A phenylalanine on a loop near the C-terminus stood out in this site, the lone aromatic ring among helical leucines and threonines and a scattering of charged side chains. The target was an archaeal VapC9 PIN-like domain-containing protein, and the starting design was a 65-residue helical minibinder.

Target sequence: MATHRIRNTEVRTSSTGLLVLLDTSFVLTCLRQRLDYEPALQELLHTRVSVAIIDGVMLELQRLARVGKWNTSSLARIALDIVARGAIELVDTPLGVPDTDTSLLTFALGTRRETAIATVDSDLRRLLGLNGLTVISPRSHSKLTVFRGSRFRPL

Starting design: QEEEEEEYMKRMRALLRHNERLLEFLIRIRRNGGDMSEEDREILDYAIIRVKAIIRYLREILEAQ

The binder's first helix lay against that ring, target Phe152, and reached along target Leu109 and Gly110 to Arg112. Its second helix faced target Asp99, Thr102, Leu105, Thr106, Asp123 and Leu127. Each round altered the incumbent, the best design up to that point. All structures and binding effects here were computed, and would need experiments to confirm them.

The first round made the substitution Y57T in the second helix, where binder Tyr57 rested on target Thr106. Predicted affinity fell sharply, and the variant could not be placed reliably. Threonine was probably too short to cover the surface the ring had reached.

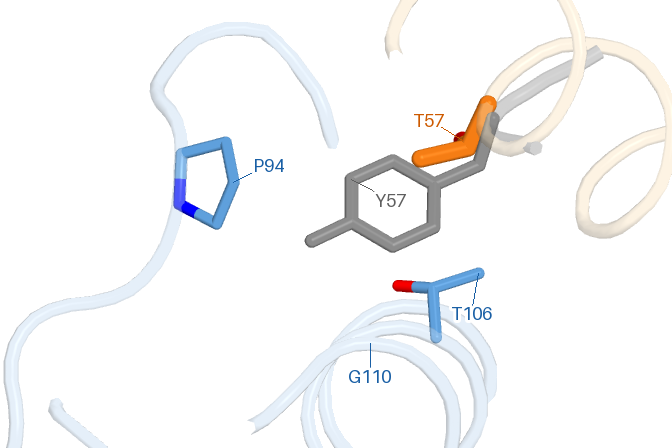
Y57T laid onto the earlier pose near target Pro94, Thr106 and Gly110, with the old side chain gray, the new one orange and target residues blue. Only one of the repeated predictions is pictured each time, with dashes for its possible hydrogen bonds; some don't hold up in repeat predictions, and the text doesn't count them.

Next came R11K with R21E, both in the first helix. Binder Arg11 hydrogen-bonded to the backbone of target Leu109 and Thr111, while Arg21 had no lasting contact. Predicted binding was stronger, and the pair became the incumbent. Lys11 kept no steady contact, Glu21 grazed target Pro154, and binder Tyr46 gained a hydrogen bond to target Asp101. Less positive charge near the target's arginines may have helped, but neither substitution could be credited alone.

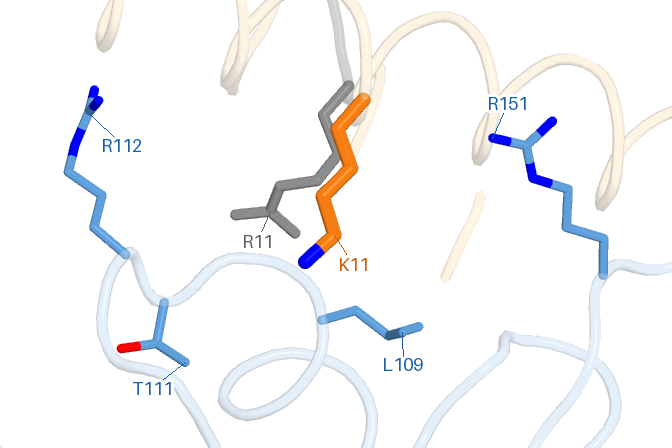
R11K beside target Leu109, Thr111, Arg112 and Arg151.

Round three paired L15N with L22F. In the incumbent, binder Leu15 only brushed target Leu109 and Asn131, and Leu22 sat against Leu130 and Phe152. The variant was a much poorer predicted binder. Asn15 made the same faint contacts, while Phe22 lay on target Leu127 and Leu130, having left Phe152. The larger ring may have fitted badly, though this round could not separate the two changes.

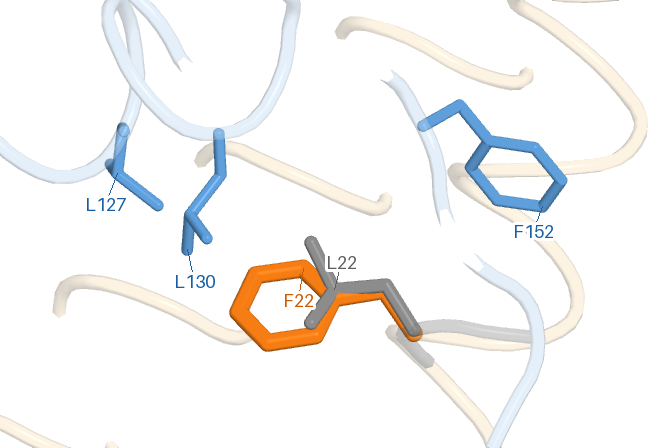
L22F with target Leu127, Leu130 and Phe152.

F25T replaced a first-helix ring that then had no persistent contact with the target. Predicted affinity was about the same, and the incumbent stayed. The threonine found no partner either, which suggested a position at the margin of the interface.

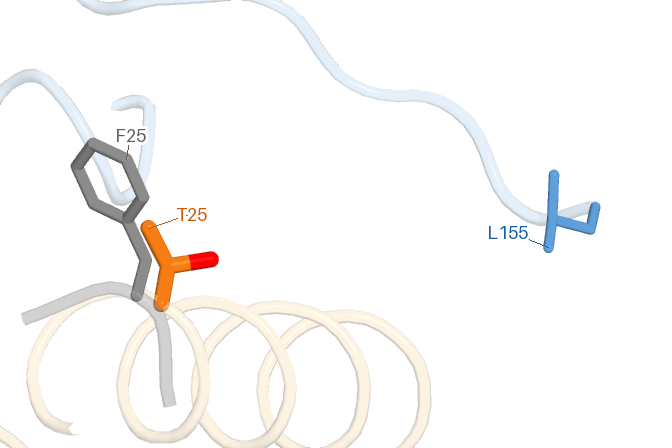
F25T near target Leu155.

In round five, N19L was combined with E60K. Binder Asn19 hydrogen-bonded to target Asn131, and Glu60 had no regular partner. By the model, this design was far less likely to bind, and no dependable pose emerged. Leucine cannot replace an amide's hydrogen bond, a plausible cause, although the charge reversal might also have contributed.

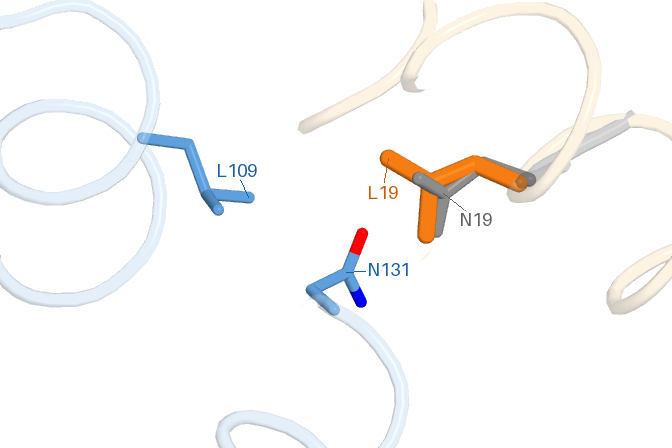
N19L laid onto the earlier pose, with target Leu109 and Asn131.

E5Y altered the start of the first helix, where binder Glu5 formed a salt bridge with target Arg112. Predicted binding was far weaker, with no trustworthy placement. A neutral ring offers no countercharge to arginine, so this end of the helix had probably lost an anchor.

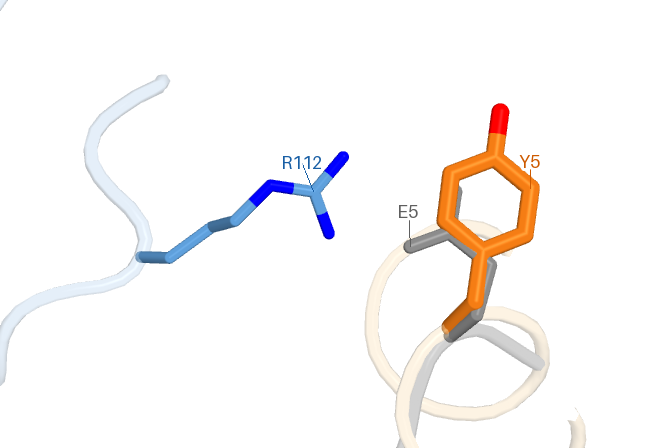
E5Y laid onto the earlier pose beside target Arg112.

Round seven tried L15N alone, again replacing the leucine that skimmed target Leu109 and Asn131. Predicted affinity rose, and this became the incumbent. Asn15 hydrogen-bonded to the backbone of target Leu109 and to Arg151. Binder Met12 now met target Leu109 and binder His18 met target Asn131, although binder Arg50 lost its hydrogen bond to target Thr102. The amide apparently satisfied polar groups that leucine could not. This also implicated L22F, alone or in combination, in the loss in round three.

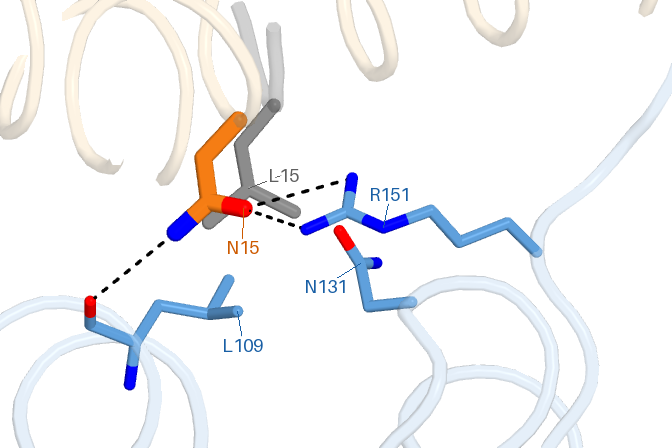
L15N among target Leu109, Asn131 and Arg151.

H18F and I54T then changed both helices. Binder His18 hydrogen-bonded to the backbone of target Leu130 and Phe152 and leaned on Asn131, Arg151 and Phe152, while binder Ile54 nestled against target Leu105 and Leu109. The pair was predicted to bind much more weakly. The binder took a different pose, with Phe18 on target Pro94 and Thr106, and Thr54 just reaching Val97, Asp99 and Thr102. Losing both polar and hydrophobic anchors probably unseated it.

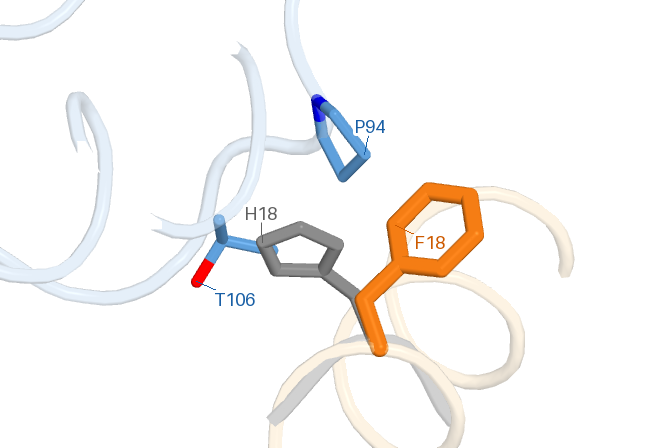
H18F with target Pro94 and Thr106, the old binder laid onto the new pose.

Round nine combined E5A, at the salt bridge to target Arg112, with I43T, at a second-helix residue that lightly met target Asp123. Predicted affinity dropped steeply. Thr43 hydrogen-bonded to Asp123, and the backbone of binder Glu4 to Arg112, but Ala5 held nothing. Binder Arg50 also lost its packing with target Thr102 and Leu105, as did Ile54 with Leu109. The missing salt bridge was a likely contributor, given E5Y.

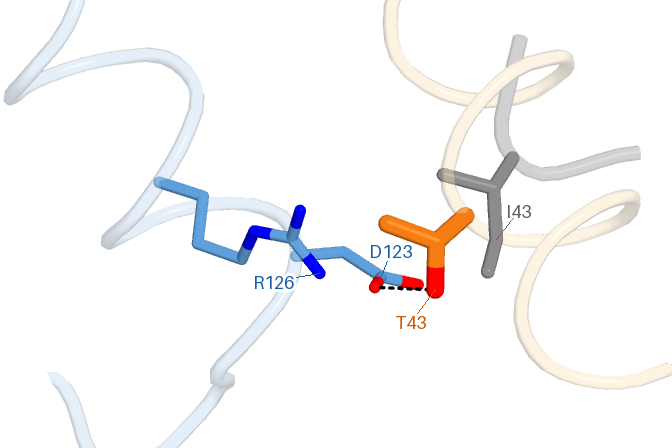
I43T beside target Asp123 and Arg126.

The following round brought together M12F and N19D. Binder Met12 lay over target Leu109 and Gly110, and Asn19 bonded to Asn131. The result was far less likely to bind, by the model, and its position was uncertain. A rigid ring might have crowded the backbone, or aspartate might have put an unwelcome charge in the interface.

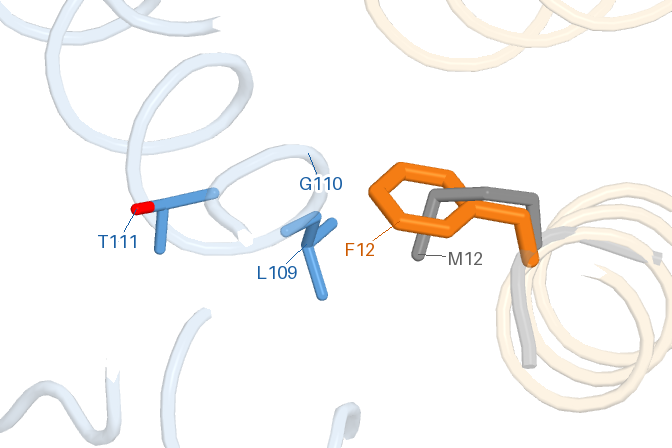
M12F laid onto the earlier pose, with target Leu109, Gly110 and Thr111.

I54D and Y57N were tried together in the second helix, where Ile54 contacted target Leu105 and Leu109, and Tyr57 covered Pro94 and Thr106. Predicted binding weakened greatly, and no convincing complex formed. Both replacements were small and polar, presumably a poor match for this largely nonpolar surface.

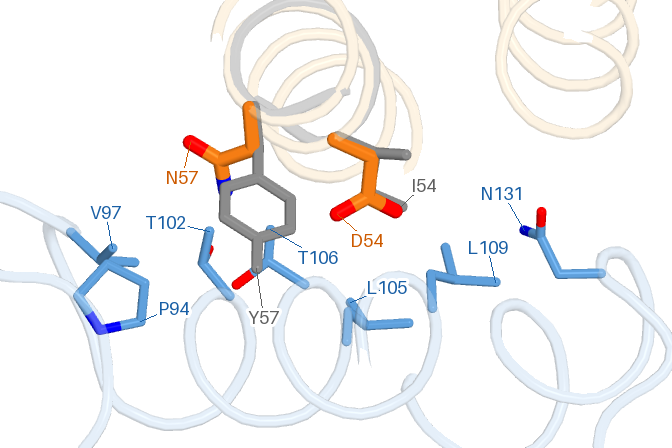
I54D and Y57N laid onto the earlier pose, with target residues including Pro94, Leu105, Thr106 and Leu109.

Round twelve isolated I54T, at that same contact with target Leu105 and Leu109. It was a poorer predicted binder. The pose shifted again, leaving Thr54 in glancing contact with target Val97, Asp99 and Thr102. Threonine keeps isoleucine's branching but apparently lacked the hydrophobic bulk to hold the leucines. The larger loss in round eight suggested that H18F had carried its own cost.

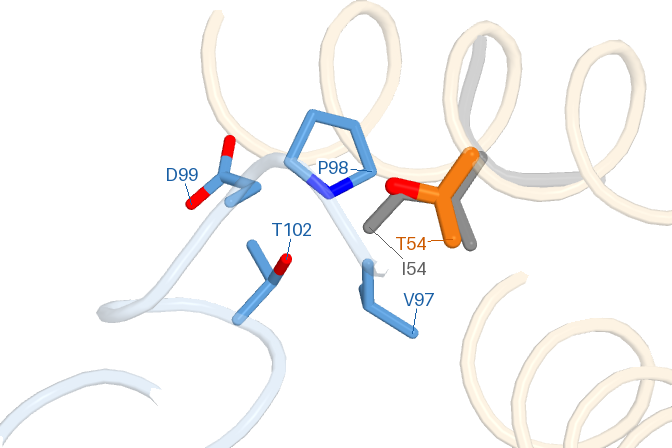
I54T near target Val97, Pro98, Asp99 and Thr102, the old binder laid onto the new pose.

R50Q came with Y57M. Binder Arg50 formed a salt bridge with target Asp99 and lay along Thr102, Leu105 and Leu127, while Tyr57 rested on Pro94 and Thr106. Predicted affinity fell a long way. Gln50 hydrogen-bonded to Asp99 and Thr102, and Met57 kept the tyrosine's partners and added Val97. However, the Glu5 salt bridge disappeared, and binder Met12 and Ile54 both left target Leu109. Losing the charge, the ring or both may have loosened the whole interface.

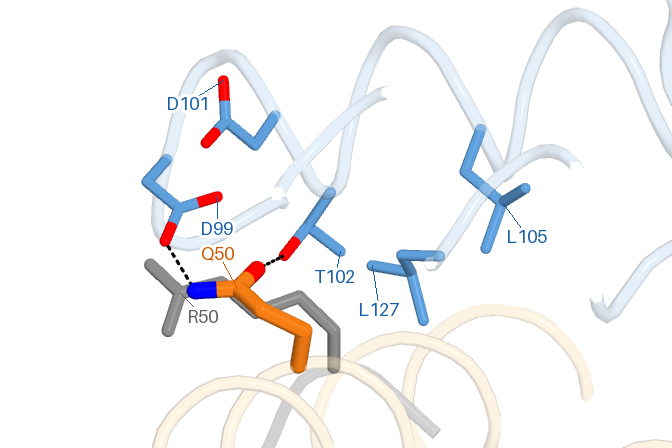
R50Q with target Asp99, Asp101, Thr102, Leu105 and Leu127.

N19Q added a methylene to the binder amide that bonded to target Asn131. The variant was predicted to bind far more weakly. Gln19 kept that bond, and binder Lys11 and His18 gained hydrogen bonds, but Glu5 and Tyr8 lost target Arg112, and Tyr8 also lost its bond to the Gly110 backbone. The extra length probably nudged the helix out of position.

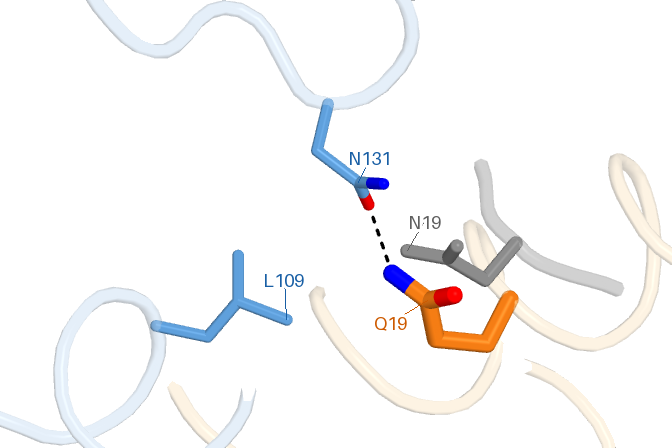
N19Q beside target Leu109 and Asn131.

Round fifteen tested F25Y, with binder Phe25 by now lying against target Phe152. Predicted binding was essentially unchanged, and the incumbent was kept. Tyr25 made the same contact, and its hydroxyl appeared to add nothing.

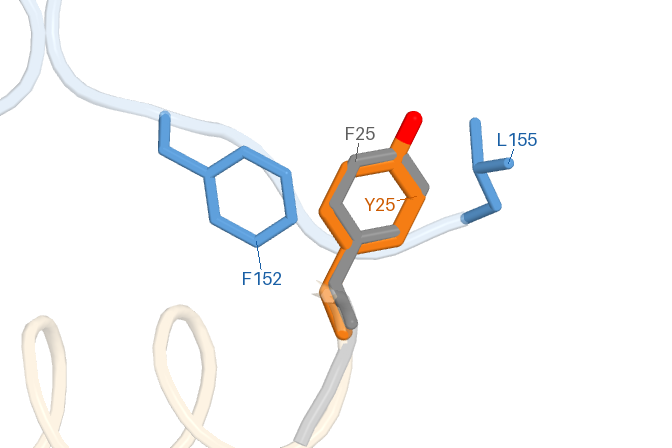
F25Y near target Phe152 and Leu155.

N15M and R50N replaced the binder asparagine bonded to target Leu109 and Arg151, and the arginine paired with target Asp99. By the model, the variant was less likely to bind. Met15 touched Leu109 without either hydrogen bond. Asn50 bonded to target Thr102 and still met Leu105 and Leu127, but had no salt bridge. Either polar loss could have explained the decline.

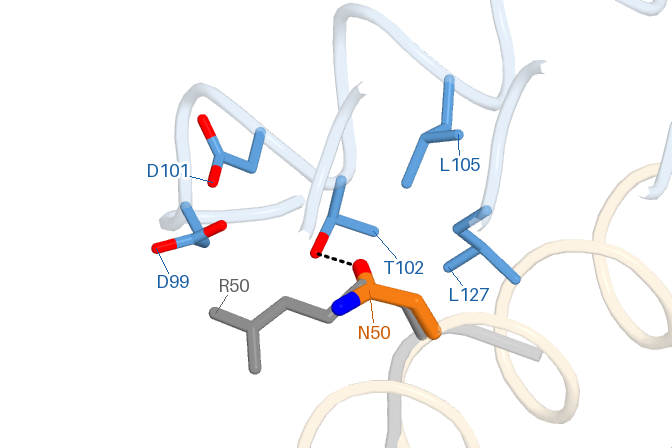
R50N with target Asp99, Asp101, Thr102, Leu105 and Leu127.

Round seventeen joined Y46E to A47S in the second helix. Binder Tyr46 hydrogen-bonded to target Asp101 and lay across Asp123, Leu124 and Leu127, and Ala47 also touched Leu127. Predicted affinity fell. Neither new residue kept a steady contact, although binder Arg50 gained a salt bridge to Asp101. Glutamate may have been repelled by the target's aspartates, and both changes offered Leu127 less nonpolar surface.

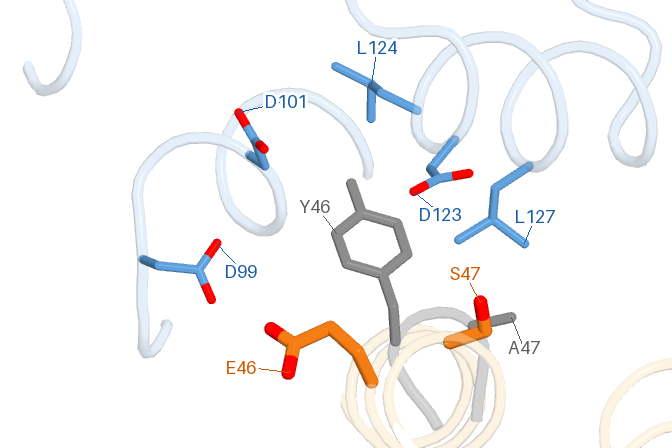
Y46E and A47S with target Asp99, Asp101, Asp123, Leu124 and Leu127.

The best design overall was the incumbent from round seven, carrying R11K, R21E and L15N. It was predicted to bind far more tightly than the start, with a confidently modelled interface.

Final design: QEEEEEEYMKKMRANLRHNEELLEFLIRIRRNGGDMSEEDREILDYAIIRVKAIIRYLREILEAQ

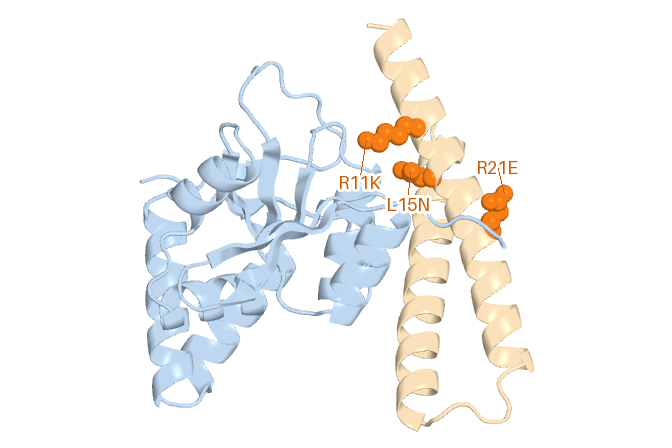
The final complex, with the target pale blue, the binder pale orange and the side chains that differ from the start as orange spheres.

Along the binder's first helix, the predictions favored an acid at position 5 for target Arg112 and short amides at 15 and 19 for the Leu109 backbone, Arg151 and Asn131. They also favored keeping His18 and Leu22 against target Leu130 and Phe152, with Tyr8 and Met12 over the turn at Gly110. Position 25 was tolerant, and Lys11 and Glu21 were supported only as a pair.

On the second helix, they favored a large hydrophobic side chain at 54 for target Leu105 and Leu109, and a tyrosine at 57 for Pro94 and Thr106. Paired changes gave more tentative support to Arg50 for target Asp99, and to Tyr46 and Ala47 around Asp101 and Leu127. The changes to avoid, by the model, were removing the salt bridges, lengthening Asn19, putting phenylalanine at 18 or 22, and setting small polar residues against the nonpolar surface beneath positions 54 and 57.